# Side-chain swaps in an antibody against a halobacterial output domain

A helical glutamate, paired with arginines from both antibody chains, marked the binding site on the halobacterial output domain-containing protein of *Halococcoides cellulosivorans*. Around it lay aspartates and a nonpolar patch formed by helix, loop and strand residues. All structures and effects on binding described here were computed, and none was measured.

Target sequence: MAPSTAVVETVAYATDRDPTTLDPLYEAIDPDALDRLIRSSADRSAEAVVRFSYLDCTITVRADGTVVVDR

Starting antibody Fv: VH: EVKLEESGGGLVQPGGSMKLSCVASRFILLLMTINWVRQSPEKGLEWVAQIRTAARDSATHYAESVKGRFTISRDDSKSSVYLQMNNLRAEDTGIYYCTGQAPRNWGQGTLVTVSA VL: DIVMTQAAPSVPVTPGESVSISCRSSKSVVDSNGYIRLYWFLQRPGQSPQLLIYRASNRASGVPDRFSGSGSGTAFTLRISRVEAEDVGVYYCMQSLDLPLTFGAGTKLELK

A model of the two together, with the target as the first chain:
């Protein structure tokens, strides 16, 4: 699952909403940029953590693809 | 949220040069397309230039009115985007804003005045 | 270039009234995925623009529910019910379908 898709699905779950009704992620960030960043992190020694706002949530994405949603 | 802050504006004579900066106070600039938009009484809000993310090869786009004179660039390590403005004209006078993705977030603006 | 037209340069209003602000685009602003790339901004005196409505009808975070957007295709409306003093400023529509991004000339909301 692409990290950008995982973000949308995790937010949908956290907010008890249908993922197909959520705003597109590109309204907040470039989804291709997120996907490339996380895919490229698999070979790095340093953990990459990215934080941004989406749908009034603070989203954290870790180098291993883990998505954390803070409301 | 992304917090954007423009700087570098001021008074300049026609034909002169000026470089504007836009600094993000948050960590996410590397995931964002950034636009410059200017505002003047004569033309209202006018899009000027755009720079895409590194994932999109930092591709740049310019309004026809500034093409060849203005250059947008980014330095993601400094969370900064720049607008180099050359051969300035009176018509370039206005408040210059940097905007975030889609463009949802706007800085406070920096005033550029091109006057003899 | 897609031309955005706001026919009314200003709208006088008494607090508590409801008002509508219109915007027309010179061509459809609907993308190939069906998303309406139409946005509304408020610029209060001395401030930068702030997003009110994205994709024609969705309120941005922190925007009161007395603001609503509607329309499709080339004709769009921003409605403000029960206008308050803090709503004074200039309202702009914008399209993000094509570059250059283009804005309407603005509609100034003024208290009577």
């Amino acid at each position: 699952m692409a990290p950008s898709t995982a973000v949308v699905e995790t937010v949908a779950y956290a907010t008890d909403r249908d993922p197909t009704t959520l705003d597109p992620l590109y309204e907040a960030i470039d989804p291709d940029a997120l996907d490339r960043l996380i895919r490229s992190s698999a070979d790095r020694s340093a953990e990459a953590v990215v934080r941004f706002s989406y749908l009034d949530c603070t989203i954290t994405v870790r180098a291993d693809g883990t998505v954390v949603v803070d409301r | 949220e992304v917090k954007l802050e423009e700087s570098g504006g001021g008074l300049v004579q026609p034909g002169g040069s000026m470089k504007l900066s836009c600094v993000a106070s948050r960590f996410i600039l590397l995931l964002m397309t950034i636009n410059w938009v200017r505002q003047s009484p004569e033309k209202g809000l006018e899009w000027v230039a755009q720079i895409r993310t590194a994932a999109r090869d930092s591709a740049t786009h310019y309004a026809e009115s500034v093409k060849g004179r203005f250059t947008i660039s980014r330095d993601d390590s400094k969370s900064s985007v720049y607008l180099q403005m050359n051969n300035l004209r009176a018509e370039d006078t206005g408040i210059y804003y940097c905007t975030g993705q889609a463009p949802r977030n706007w800085g406070q603006g920096t005033l550029v005045t091109v006057s003899a | 270039d897609i031309v955005m037209t706001q026919a009314a340069p200003s709208v006088p209003v008494t607090p508590g009234e409801s008002v509508s602000i219109s915007c027309r685009s010179s061509k459809s602003v609907v993308d190939s995925n069906g998303y309406i790339r139409l946005y509304w901004f408020l610029q209060r005196p001395g401030q930068s623009p702030q997003l009110l409505i994205y994709r024609a009808s969705n309120r941005a975070s922190g925007v009161p529910d007395r603001f609503s957007g509607s329309g499709s295709g080339t004709a769009f409306t921003l409605r403000i019910s029960r206008v308050e003093a803090e709503d004074v400023g200039v309202y702009y529509c914008m399209q993000s379908l094509d570059l250059p991004l283009t804005f309407g000339a603005g509609t100034k909301l003024e208290l009577k």

The antibody's heavy chain (HC) and light chain (LC) were each numbered sequentially. Every variant was built on, and compared with, the best design so far, called the working design.

## LC S to H at position 61

LC S61, in CDR-L2, formed a hydrogen bond with target D56. With histidine there, the predicted result was essentially no change in binding. H61 kept the bond and added packing against D56, but the serine was retained.

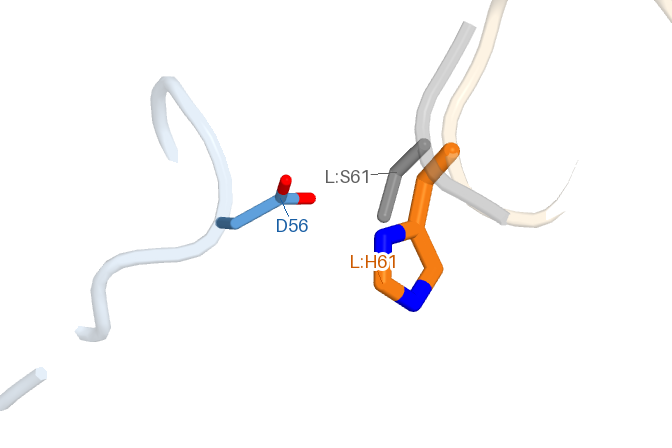
LC S to H at position 61 beside target D56, with the old side chain gray, the new one orange and target residues blue. Throughout, dashed lines are the polar contacts of just the one model drawn; the text follows the consensus of the predictions, so the two can differ.

## HC A to V at position 55

HC A55, in CDR-H2, lay against target D32, A33 and R36, its backbone hydrogen-bonded to R36. Per the model, valine probably enhanced recognition, and it entered the working design. V55 lost the hydrogen bond but touched the same residues, suggesting that its larger nonpolar side chain covered this helix face better.

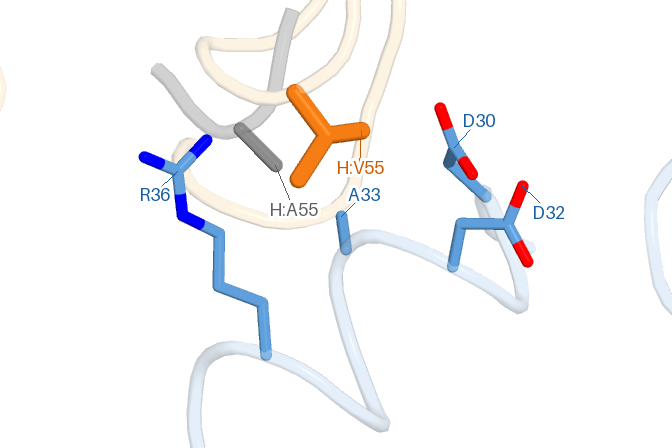
HC A to V at position 55, with target D32, A33 and R36.

## HC V to T at position 55

Threonine next replaced HC V55 against target D32, A33 and R36. The computed verdict was detrimental, and valine stayed. T55 no longer reached R36, although HC R104 gained a hydrogen bond to the target E27 backbone. Since the two side chains are similar in shape, trading a methyl for a hydroxyl was the likely cost.

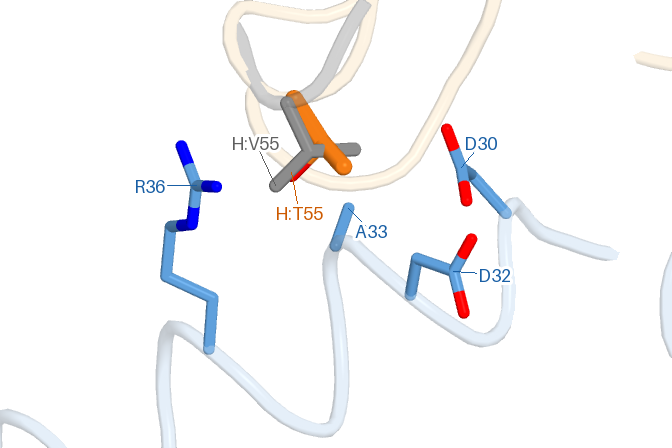
HC V to T at position 55, with target D32, A33 and R36.

## HC L to S at position 31

HC L31, in CDR-H1, nestled among target I29, A33, L34, L37 and V50 and made a backbone hydrogen bond with D30. Taken on its own, serine appeared to disfavor predicted binding severely and was rejected. The variant could not be placed reliably on the target, presumably because a small polar residue left the hydrophobic pocket unfilled.

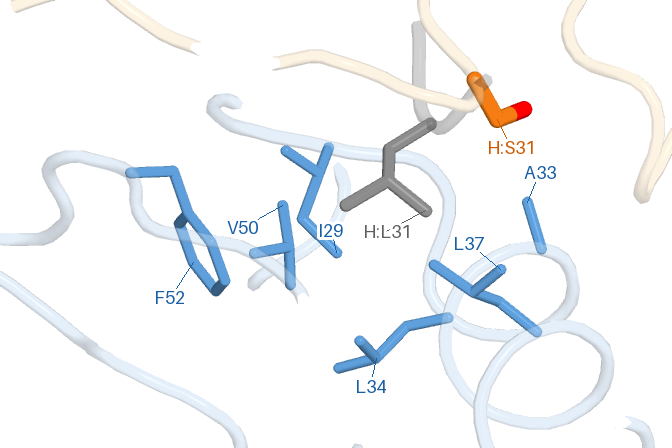
HC L to S at position 31, laid onto the earlier design's pose, with target I29, A33, L34, L37, V50 and F52.

## HC V to D at position 55

Aspartate was substituted for HC V55, which contacted target D32, A33 and R36. The predicted result was a loss of binding, so valine remained. D55 preserved those contacts and formed a salt bridge with R36. The cost of stripping water from a carboxylate, close to the acidic D32, may have outweighed that pairing.

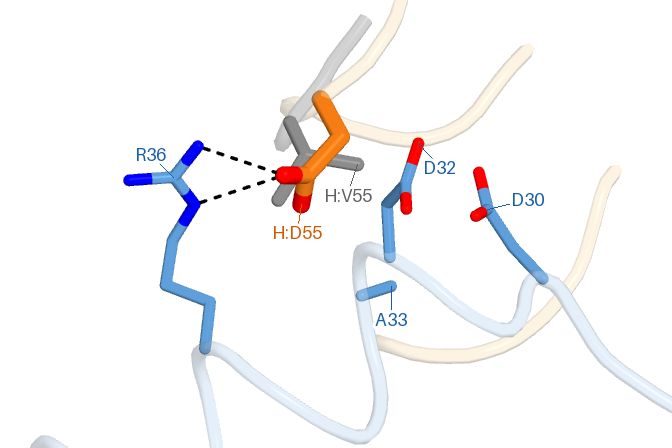
HC V to D at position 55, with target D32, A33 and R36.

## HC F to T at position 27 and LC Y to E at position 35

HC F27 grazed target V49 and V50, while LC Y35 rested on target P24. Per the model, threonine and glutamate together probably left recognition intact, and neither was adopted. T27 hydrogen-bonded to the target R51 backbone, E35 scarcely met P24, and HC M32 reached target I29. Gains and losses may have cancelled.

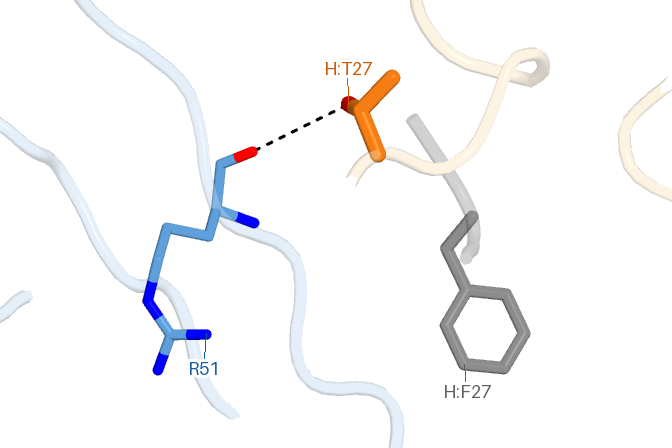
HC F to T at position 27 near target R51, with the old binder laid onto the new pose.

## HC T to V at position 53

HC T53 sat against target D30 and A33 and hydrogen-bonded to D30. Valine was computed to be detrimental and was discarded. It kept the packing but lacked the hydroxyl, whose bond to the aspartate probably mattered. Elsewhere, LC Y35 gained contact with target Y26, and LC R55 lost its packing against target D23.

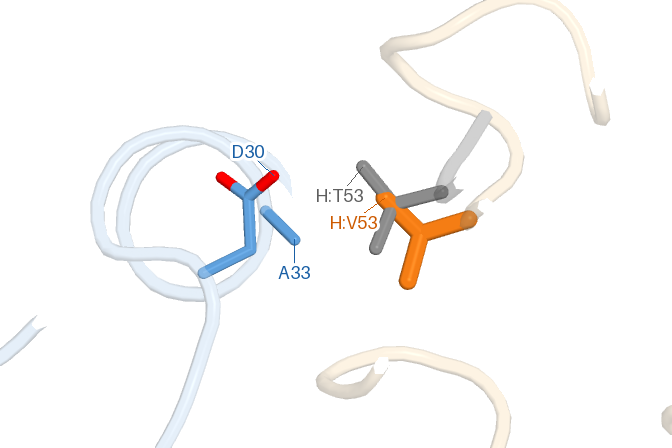
HC T to V at position 53, with target D30 and A33.

## LC L to P at position 101

LC L101, in CDR-L3, had no persistent contact with the target. By itself, proline appeared neutral for predicted binding, and leucine was kept. P101 likewise stayed clear of the target.

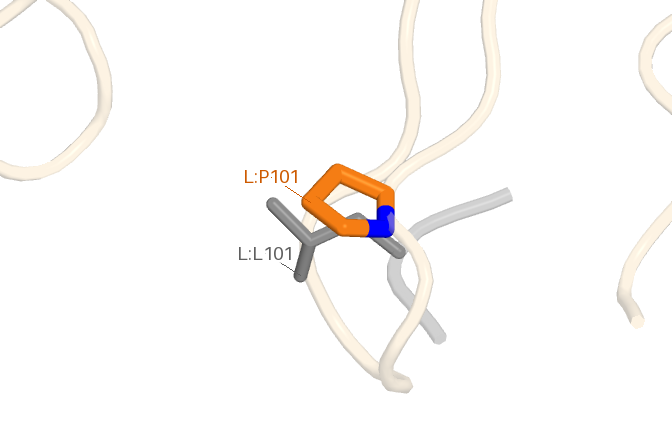
LC L to P at position 101, with no target residue near enough to draw.

## LC Y to L at position 35

LC Y35, which leaned on target P24, was now swapped alone. With leucine, no appreciable change in binding was predicted, and tyrosine stayed. L35 still covered P24, and HC L30 gained contact with target L37. An aromatic ring therefore seemed dispensable here.

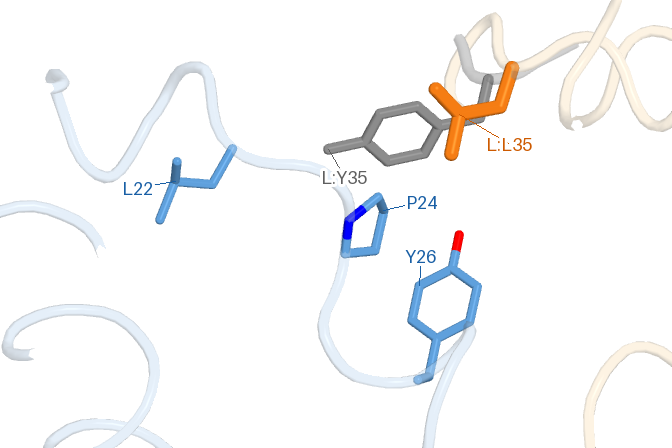
LC Y to L at position 35, with target L22, P24 and Y26.

## HC F to Y at position 27 and A to F at position 102

HC F27 only brushed target V49 and V50, and HC A102, in CDR-H3, touched target E27. Per the model, tyrosine and phenylalanine together probably enhanced recognition, and both joined the working design. Y27 settled against target L37, V49 and V50, while F102 covered target Y26 and E27. HC R104 also bonded to the E27 backbone. Broader aromatic packing was a plausible cause, though neither swap could be credited separately.

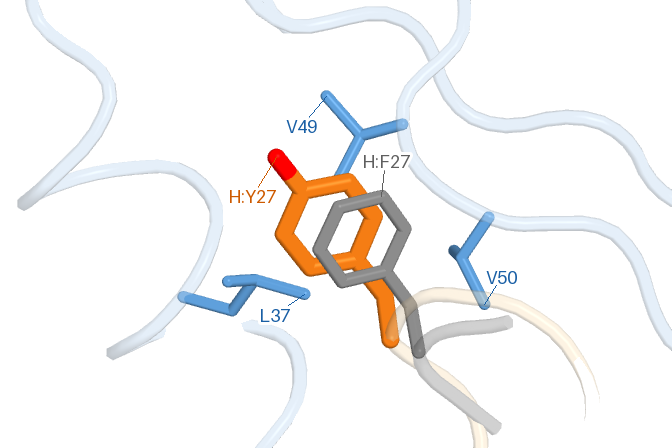
HC F to Y at position 27, with target L37, V49 and V50.

## HC I to F at position 28

HC I28 made light contact with target I29, V50, R51 and F52. The computed verdict on phenylalanine was unfavorable, and isoleucine remained. F28 merely skimmed R51, and HC Q101 lost contact with target A28. The rigid ring may have fitted this surface less well than the branched chain.

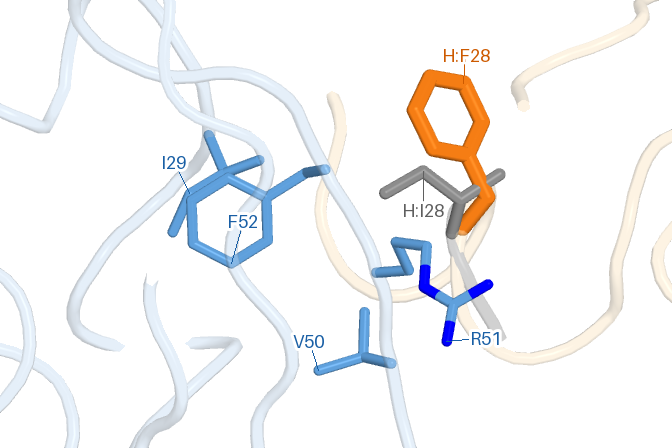
HC I to F at position 28, with target I29, V50, R51 and F52.

## HC P to G at position 103

HC P103, in CDR-H3, made no lasting target contact. Taken alone, glycine appeared to favor predicted binding and was carried forward. G103 also stayed off the target, and HC Q101 lost its hydrogen bond to the target Y26 backbone and its packing against A28 and I29. The contacts did not explain the gain, although a more flexible loop may have contributed.

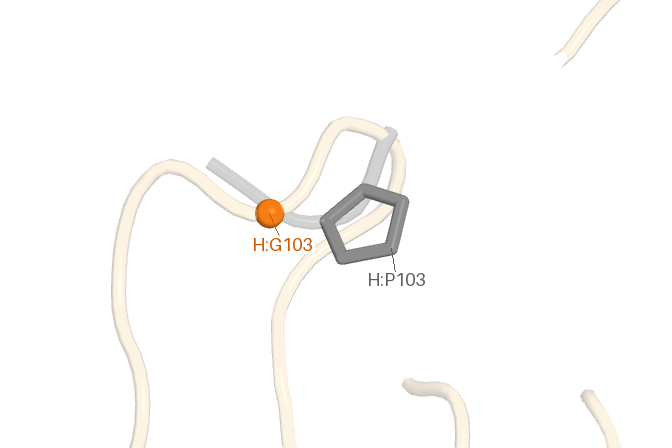
HC P to G at position 103, with no target residue near enough to draw.

## HC M to L at position 32

HC M32 did not consistently touch the target. With leucine, predicted binding was about the same, and methionine was retained. L32 reached target I29 and HC Q101 recovered its contacts, but HC R104 lost its salt bridge with target E27, perhaps offsetting those gains.

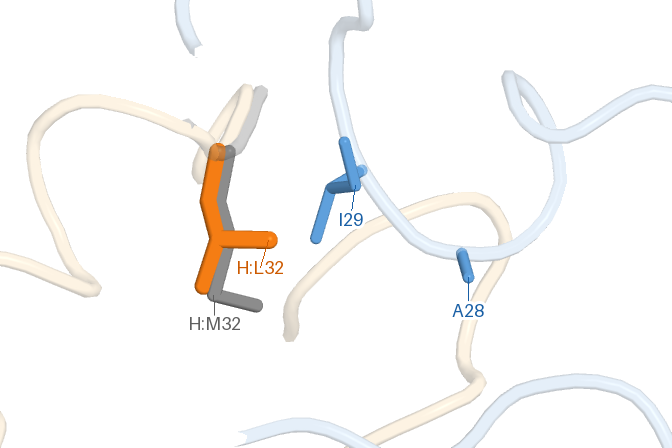
HC M to L at position 32, with target A28 and I29.

## LC L to Y at position 101

LC L101, still without a stable target contact, was swapped for tyrosine. Per the model, this probably impaired recognition, and it was not kept. Y101 did not engage the target either. HC L30 and Q101 gained contacts, whereas HC I28 left target F52 and HC R104 lost its salt bridge with target E27. Because proline had been tolerated, the ring's bulk may have disturbed neighboring loops.

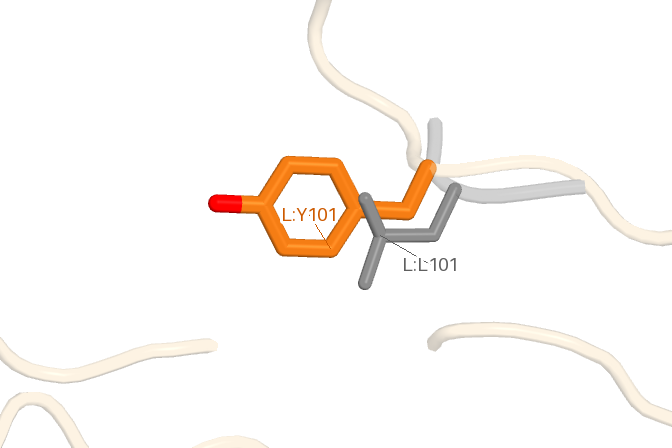
LC L to Y at position 101, with no target residue near enough to draw.

## HC R to K at position 56

HC R56 formed salt bridges with target D30 and D32 and lay along D32. Lysine was computed to be inconsequential, and arginine stayed. K56 kept the bridges without the packing, suggesting that positive charge mattered more than shape.

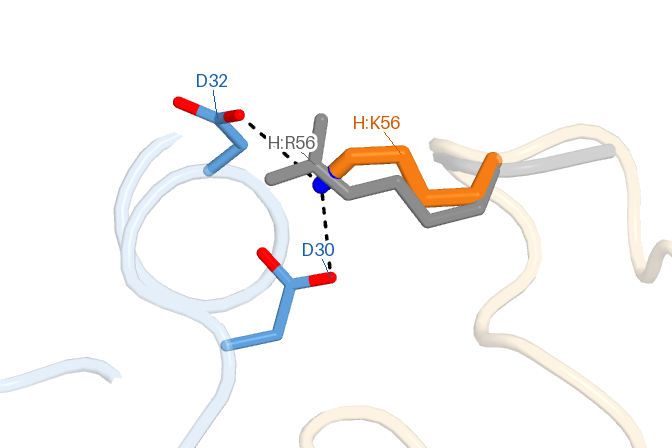
HC R to K at position 56, with target D30 and D32.

## HC L to F at position 30 and F to K at position 102

HC L30 lightly touched target A33 and L37, and HC F102 rested on target E27. Together, phenylalanine at 30 and lysine at 102 appeared to disfavor predicted binding strongly, and both were rejected. F30 packed against L37, while K102 met E27 without forming a salt bridge. HC Q101 regained its contacts, but LC Y35 left target P24. Crowding at 30 or lost aromatic packing at 102 could have been responsible.

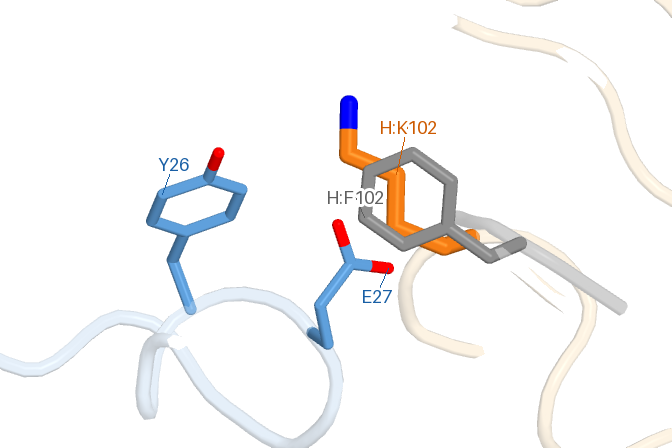
HC F to K at position 102, with target Y26 and E27.

## HC M to L at position 32 and LC R to K at position 37

HC M32 had no regular target partner, whereas LC R37 hydrogen-bonded to target Y26 and formed a salt bridge with E27. With leucine and lysine in their places, little change in binding was predicted, and neither was adopted. K37 kept only the salt bridge, and the other shifts matched those seen with L32 alone. Charge again seemed sufficient.

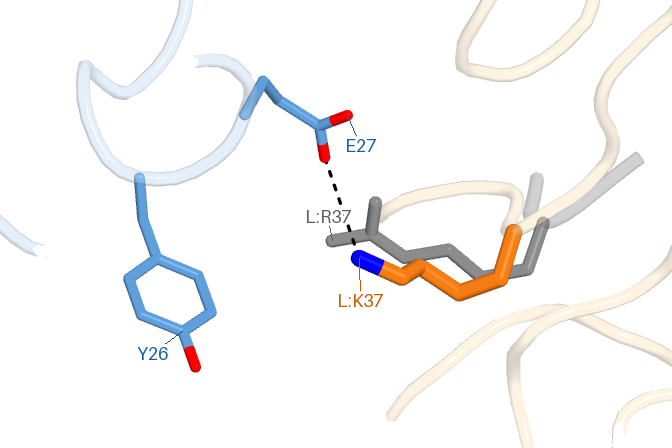
LC R to K at position 37, with target Y26 and E27.

## The resulting design and the target's preferences

The best design carried four HC swaps: F to Y at position 27, A to V at position 55, A to F at position 102 and P to G at position 103. It was predicted to bind far better than the starting antibody, with moderate confidence in the modelled interface.

Final antibody Fv: VH: EVKLEESGGGLVQPGGSMKLSCVASRYILLLMTINWVRQSPEKGLEWVAQIRTAVRDSATHYAESVKGRFTISRDDSKSSVYLQMNNLRAEDTGIYYCTGQFGRNWGQGTLVTVSA VL: DIVMTQAAPSVPVTPGESVSISCRSSKSVVDSNGYIRLYWFLQRPGQSPQLLIYRASNRASGVPDRFSGSGSGTAFTLRISRVEAEDVGVYYCMQSLDLPLTFGAGTKLELK

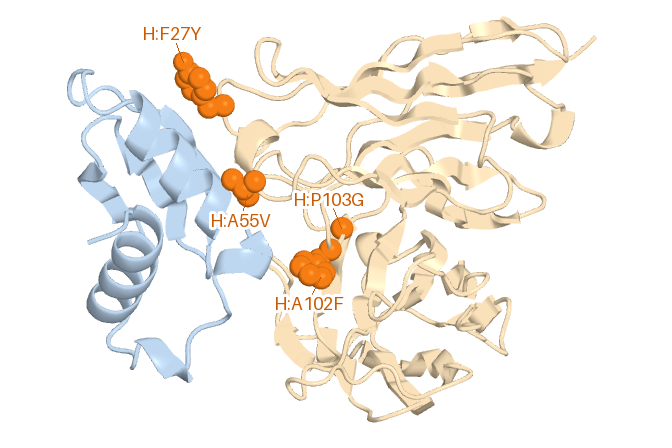
The whole final complex, with the target pale blue, the binder pale orange and side chains differing from the start as orange spheres.

The predictions favored a nonpolar anchor surrounded by polar and charged partners. HC L31 filled the pocket of target I29, A33, L34 and V50, with HC I28 beside target F52. The target helix bearing A33 and R36 preferred valine at HC 55, while target D30 favored a hydroxyl at HC 53. Aromatics at HC 27 and 102 were favored as a pair, as was glycine at HC 103.

Positive side chains complemented the target's acids: HC R56 at D30 and D32, HC R104 and LC R37 at E27, and LC R55 at D23 and E27. Lysine was tolerated at HC 56 and LC 37, and LC 35 and 61 also accepted substitutes.

The predictions argued most strongly against serine at HC 31 and against combining HC F30 with K102. They also disfavored polar residues at HC 55, even one forming a salt bridge, removal of the hydroxyl at HC 53, and bulky rings at HC 28 or LC 101.